# Side-chain swaps in a minibinder against 4-carboxymuconolactone decarboxylase

The target was 4-carboxymuconolactone decarboxylase from Micromonospora.

Target sequence: MTTEPTGTPEAGQSRLDRGRRAFNEIYGPGAADVFLQRRSGLGADLARFGLEFNFGDVNSRPGLDLARREIATLAVLIGMGGADPQIAGHTKAALRVGLTPAEIVEVVIHCVQFVGFPRAINALAVVRAALADAGVDVDDPDPPAPPLPEGN

Starting binder, the first template: GKMVLLNPKIKRGGLHVKELVAPNRAILKFNDAEVEVEVLSLNRFTIRPLSEGAEVKLRGVERVGDRITINMIVFDKDGDFKFAKLRFKRID

All structures and effects on binding were computed rather than measured, and reflect how a model judged each predicted interface.

1. Once R12L and R87E were made, the binder was predicted to grip the target far more loosely than the template did. Binder Arg12 and Arg87 had formed salt bridges with target Asp137 and Asp140, respectively. The mutant could not be placed reliably, plausibly because one positive charge was removed and the other reversed.

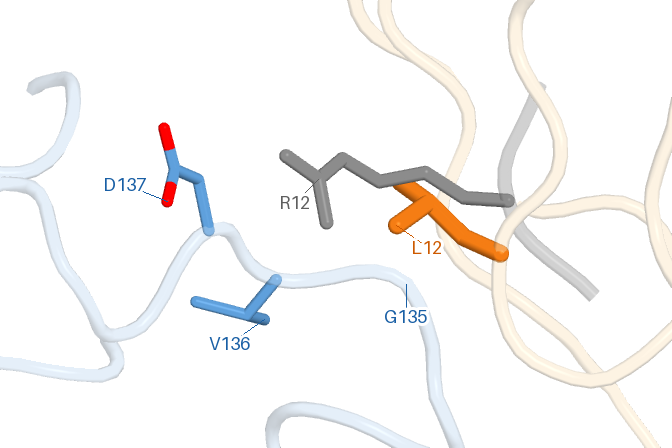
R12L near target Gly135 and Asp137, with the old side chain gray, the new one orange and target residues blue. Here and below, any dashes link polar atoms that lie close in one sampled model; the description keeps to bonds found in a majority of the models.

2. According to the model, E62Y with F83Y likely enhanced binding greatly. Binder Glu62 had only grazed target Pro143, whereas Tyr62 lay against both Asp142 and Pro143. Binder Tyr83 kept the old contacts and added target Leu95, while binder Asn71 and Lys85 gained bonds to target Asp142. Trading an acid for a ring beside this acidic loop may have helped, though neither swap was tested alone. This mutant became the template.

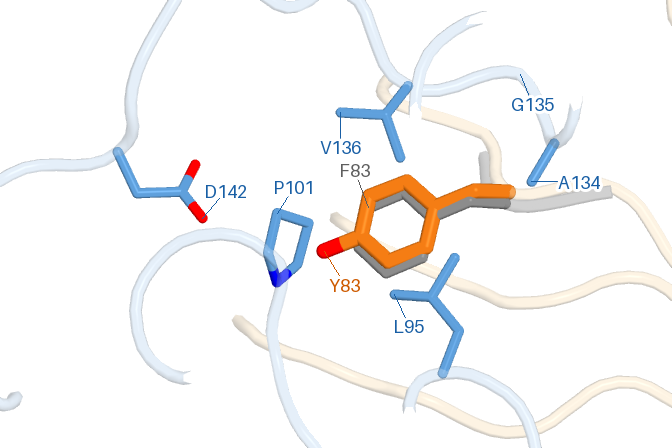
F83Y among target Leu95, Pro101, Ala134 and Val136.

3. Under Y62R and K85N, predicted binding was severely impaired. Binder Arg62 traded the ring's packing for a hydrogen bond to the backbone of target Pro143, and binder Asn85 lost the lysine's salt bridges to target Asp140 and Asp142. The binder shifted, and its Asn71 let go of target Asp142.

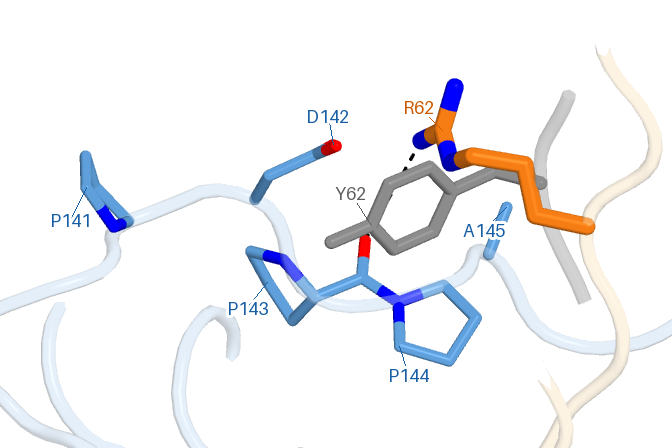
Y62R beside target Asp142 and Pro143.

4. If R12L and F81I were made, the model suggested, binding would probably be badly compromised. Binder Leu12 could not pair with target Asp137. Binder Phe81 had spanned Lys92, Leu95 and Arg96 on a target helix, but the smaller Ile81 reached only Arg96. Either loss could have mattered.

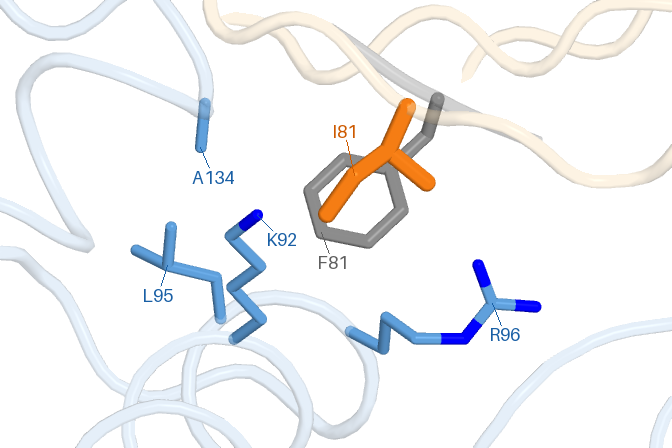
F81I facing target Lys92, Leu95 and Arg96.

5. With R12V and I73R in place, the target was predicted to be engaged far worse than by the template. No trustworthy arrangement emerged. Binder Val12 lacked the charge that had paired with target Asp137, and binder Arg73 probably suited target Leu95 less well than the nonpolar isoleucine had.

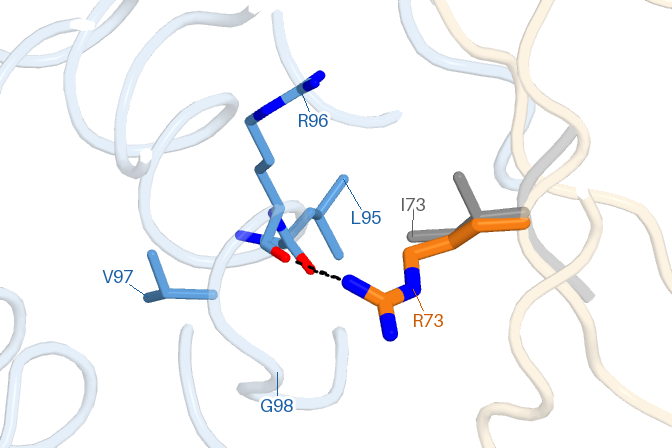
I73R near target Leu95 and Arg96.

6. Once F75E and G79Y were made, the modelled grip was looser than the template's. Binder Glu75 replaced ring packing against target Arg96 with a salt bridge. Binder Tyr79 kept its backbone hydrogen bond to that arginine and also rested on target Gly28 and Pro29. These reasonable-looking contacts did not explain the decline.

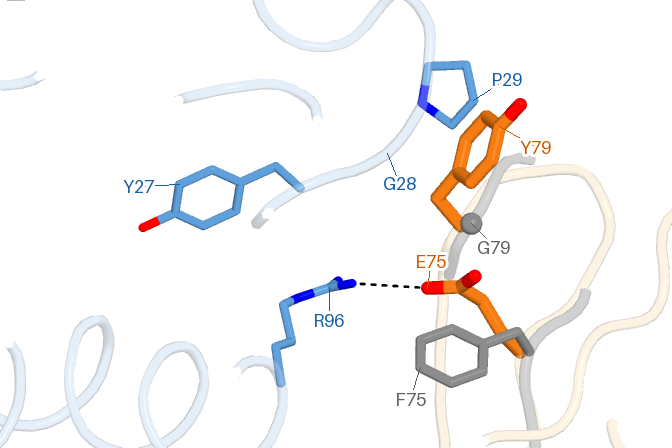
G79Y and F75E with target Gly28, Pro29 and Arg96.

7. By the model's account, V64D with R87K likely enhanced binding. Binder position 64 made no lasting contact before or after, and binder Lys87 bridged to target Asp140 just as arginine had, so the contacts left the gain unexplained. Both swaps were carried into the template.

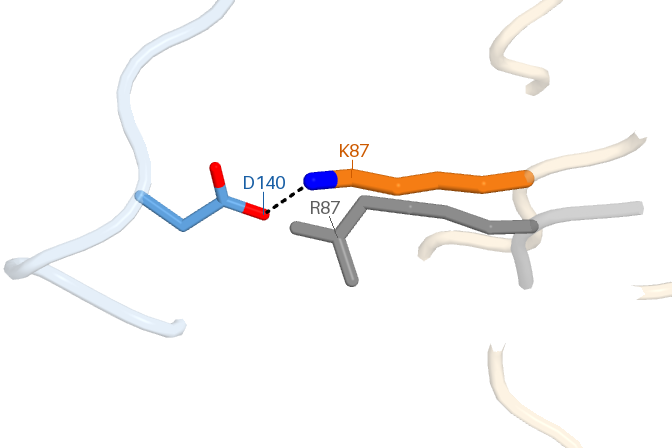
R87K beside target Asp140.

8. Under R59P and F75L, computed binding was heavily impaired. Binder Arg59 had hydrogen-bonded to the backbone of target Leu95 and Arg96; proline, which has no hydrogen to donate, merely brushed Gly98 through Thr100. Binder Leu75 scarcely reached target Arg96. New contacts from binder Lys57 and Phe81 evidently did not compensate.

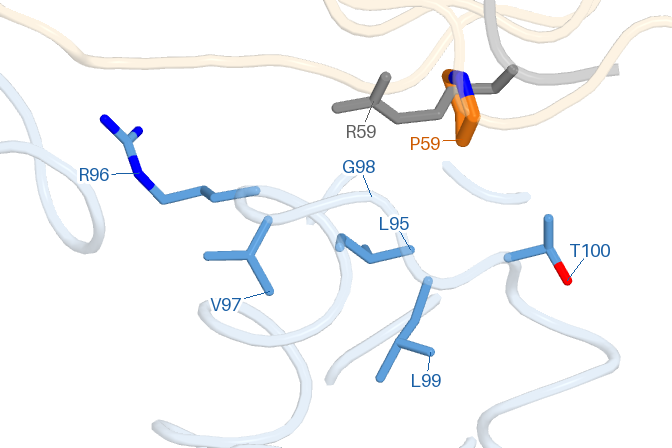
R59P along target Leu95 through Thr100.

9. If T69S and I73L were made, binding would probably be improved, the model indicated. Binder Ser69 skimmed target Asp142 as threonine had, and binder Leu73 touched target Leu95 more lightly than isoleucine. Binder Phe75 and Tyr83 also eased away from target Arg96 and Leu95, respectively, so the contacts offered no clear reason for the gain. This mutant became the template.

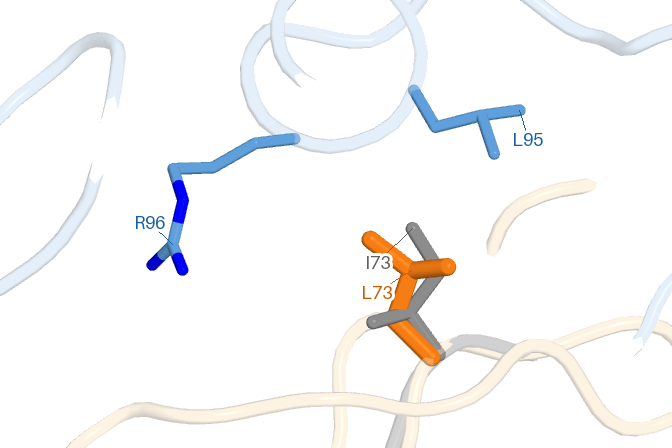
I73L next to target Leu95 and Arg96.

10. With L73E and F81Q in place, predicted engagement was far worse than the template's. The model could not settle on a placement. Both swaps put polar groups where nonpolar binder side chains had faced target Leu95, which probably spoiled the fit against that helix.

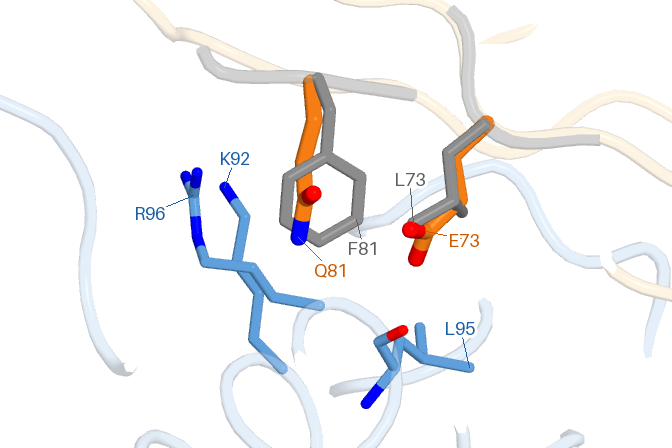
F81Q and L73E, laid onto the template's pose, near target Lys92, Leu95 and Arg96.

11. Once S69G and K87R were made, the binder was expected to hold the target more loosely than the template did. Binder Gly69 lost a faint contact with target Asp142, while binder Arg87 kept the salt bridge to target Asp140. Together with mutant 7, this hinted that lysine suited position 87 better, although that swap never came alone.

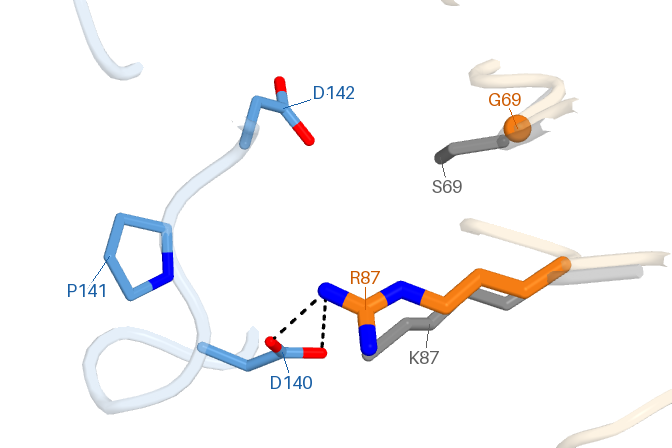
K87R and S69G by target Asp140 and Asp142.

12. Going by the model, F75D with F81E likely diminished binding sharply. The mutant had no dependable bound structure. Binder Phe75 had been only glancing off target Arg96, whereas binder Phe81 had covered Lys92, Leu95 and Arg96. Acids apparently could not replace the rings, despite the positive charges on that target helix.

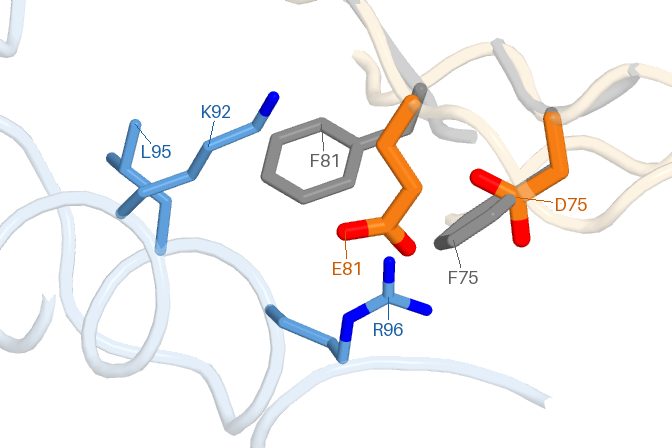
F81E and F75D, overlaid on the template's pose, with target Lys92, Leu95 and Arg96.

13. Under N71E and K87R, modelled binding was greatly impaired. Binder Asn71 had hydrogen-bonded to target Asp142; Glu71, perhaps repelled by that acid, instead grazed target Thr100 and Pro101. Binder Arg87 still paired with target Asp140, but the binder moved, its Tyr62 left target Asp142, and its Lys85 lost a hydrogen bond to the Asp140 backbone.

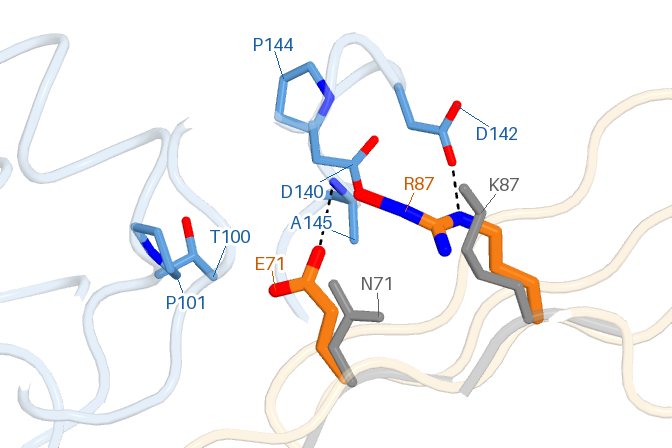
N71E and K87R with target Thr100, Pro101, Asp140 and Asp142.

14. If F75D and Y83K were made, binding would probably be severely compromised, according to the prediction. The binder's position became uncertain. Its Tyr83 had nestled against target Pro101, Gly135 and Val136, a largely nonpolar patch presumably ill suited to lysine, though losing the ring at binder position 75 may also have contributed.

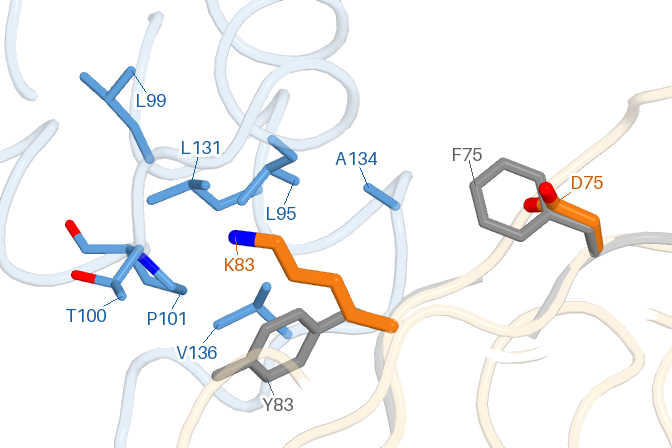
Y83K and F75D, set onto the template's pose, with target Leu95, Pro101 and Val136.

15. With D78N and K85N in place, the target was engaged less well in the model than by the template. Binder position 78 stayed in marginal contact with target Pro29. Binder Asn85 and Ser69 formed hydrogen bonds to target Asp142, but these neutral links were probably a poor exchange for the lysine's salt bridges to Asp140 and Asp142.

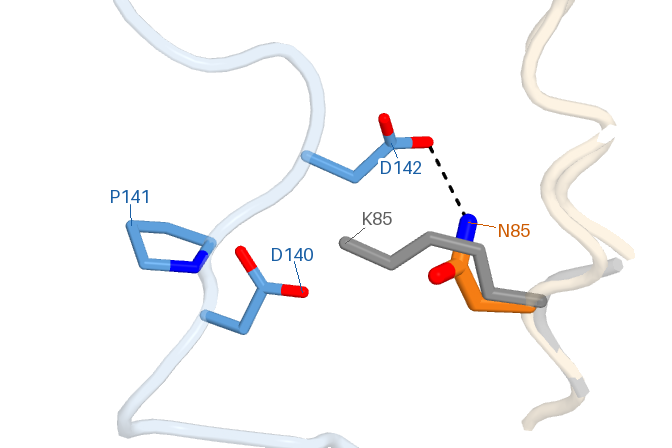
K85N beside target Asp140 and Asp142.

16. Once L73E and F81A were made, the predicted grip was much looser than the template's. No convincing complex was found. Binder Ala81 was presumably too small to cover the target helix, and binder Glu73 again brought a charge to a position that had faced target Leu95.

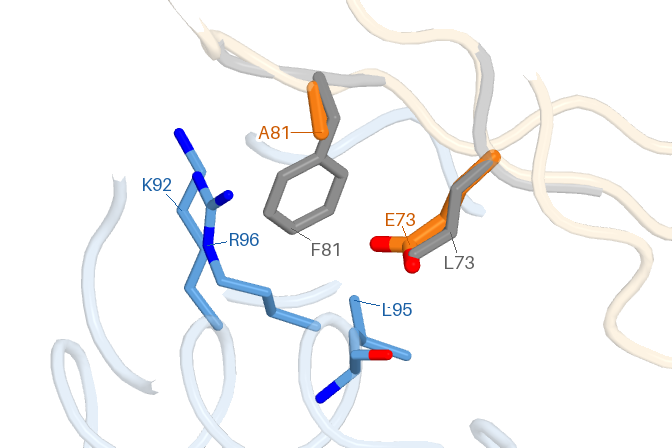
F81A and L73E, superimposed on the template's pose, near target Lys92, Leu95 and Arg96.

17. From what the model said, D64L with K85I likely diminished binding by a wide margin. Binder position 64 merely traded a light touch on target Pro143 for one on Pro147. Binder Ile85 lost the lysine's hold on target Asp140 and Asp142, the likelier cause. Gains elsewhere, including a salt bridge from binder Asp80 to target Lys92, did not offset the loss.

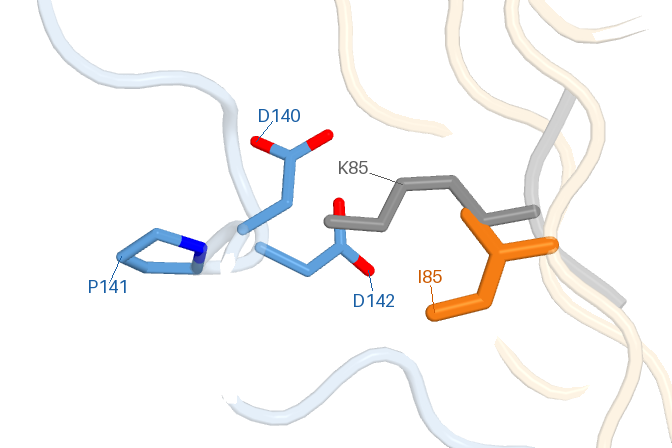
K85I opposite target Asp140, Pro141 and Asp142.

18. Under Y62M and N71Y, predicted binding was impaired. Binder Met62 still leaned on target Pro143 but no longer on Asp142, and binder Tyr71 lacked the asparagine's hydrogen bond to that acid. Binder Arg59 and Lys85 also lost hydrogen bonds to the target backbone, suggesting that the disturbance spread beyond the swaps.

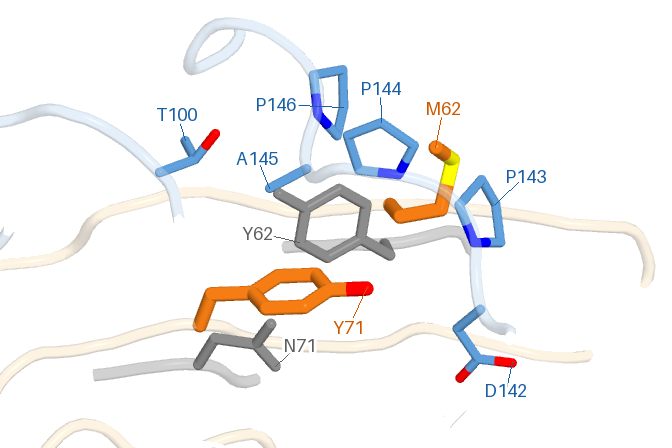
Y62M and N71Y near target Asp142, Pro143 and Ala145.

The best design overall was mutant 9, which carried E62Y, V64D, T69S, I73L, F83Y and R87K. It was predicted to bind far better than the starting binder, with a confidently modelled interface.

Final sequence: GKMVLLNPKIKRGGLHVKELVAPNRAILKFNDAEVEVEVLSLNRFTIRPLSEGAEVKLRGVYRDGDRISINMLVFDKDGDFKYAKLKFKRID

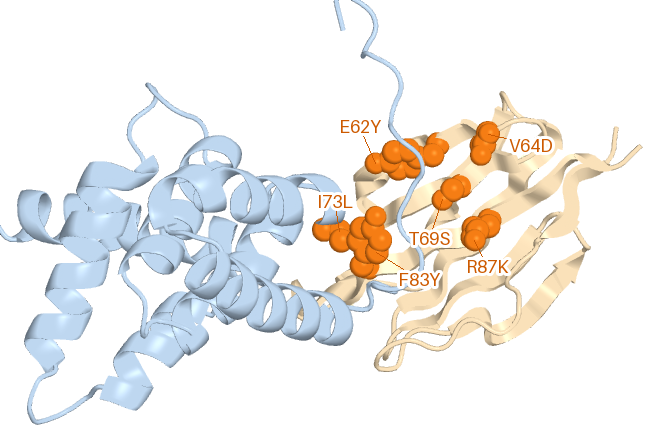
The final complex, with the target pale blue, the binder pale orange and side chains that differ from the start as orange spheres.

The predictions favored a binder that met the target's acidic loop with positive charges and hydrogen-bond donors. Binder Arg12 faced target Asp137, binder Lys85 bridged Asp140 and Asp142, and binder Lys87 also paired with Asp140. The binder's neutral Asn71 and aromatic Tyr62 completed the contacts around target Asp142 and Pro143.

Elsewhere, they favored rings and bonds to the backbone. Binder Phe81 covered target Lys92, Leu95 and Arg96, and binder Tyr83 lay against target Pro101 and Val136. Binder Arg59 reached the backbone of target Leu95 and Arg96, while binder Gly79, Lys82 and Tyr83 hydrogen-bonded to target Arg96, Asp133 and Ala134, respectively. Binder positions 73 and 75 did best as leucine and phenylalanine, despite their light contacts.

On the binder, the predictions argued against removing positive charge at 12, 59, 85 or 87, placing an acid at 71 or 75, charging 73 or 83, and giving up the ring at 81. Because the swaps always came in pairs, each preference at a single position remained an inference.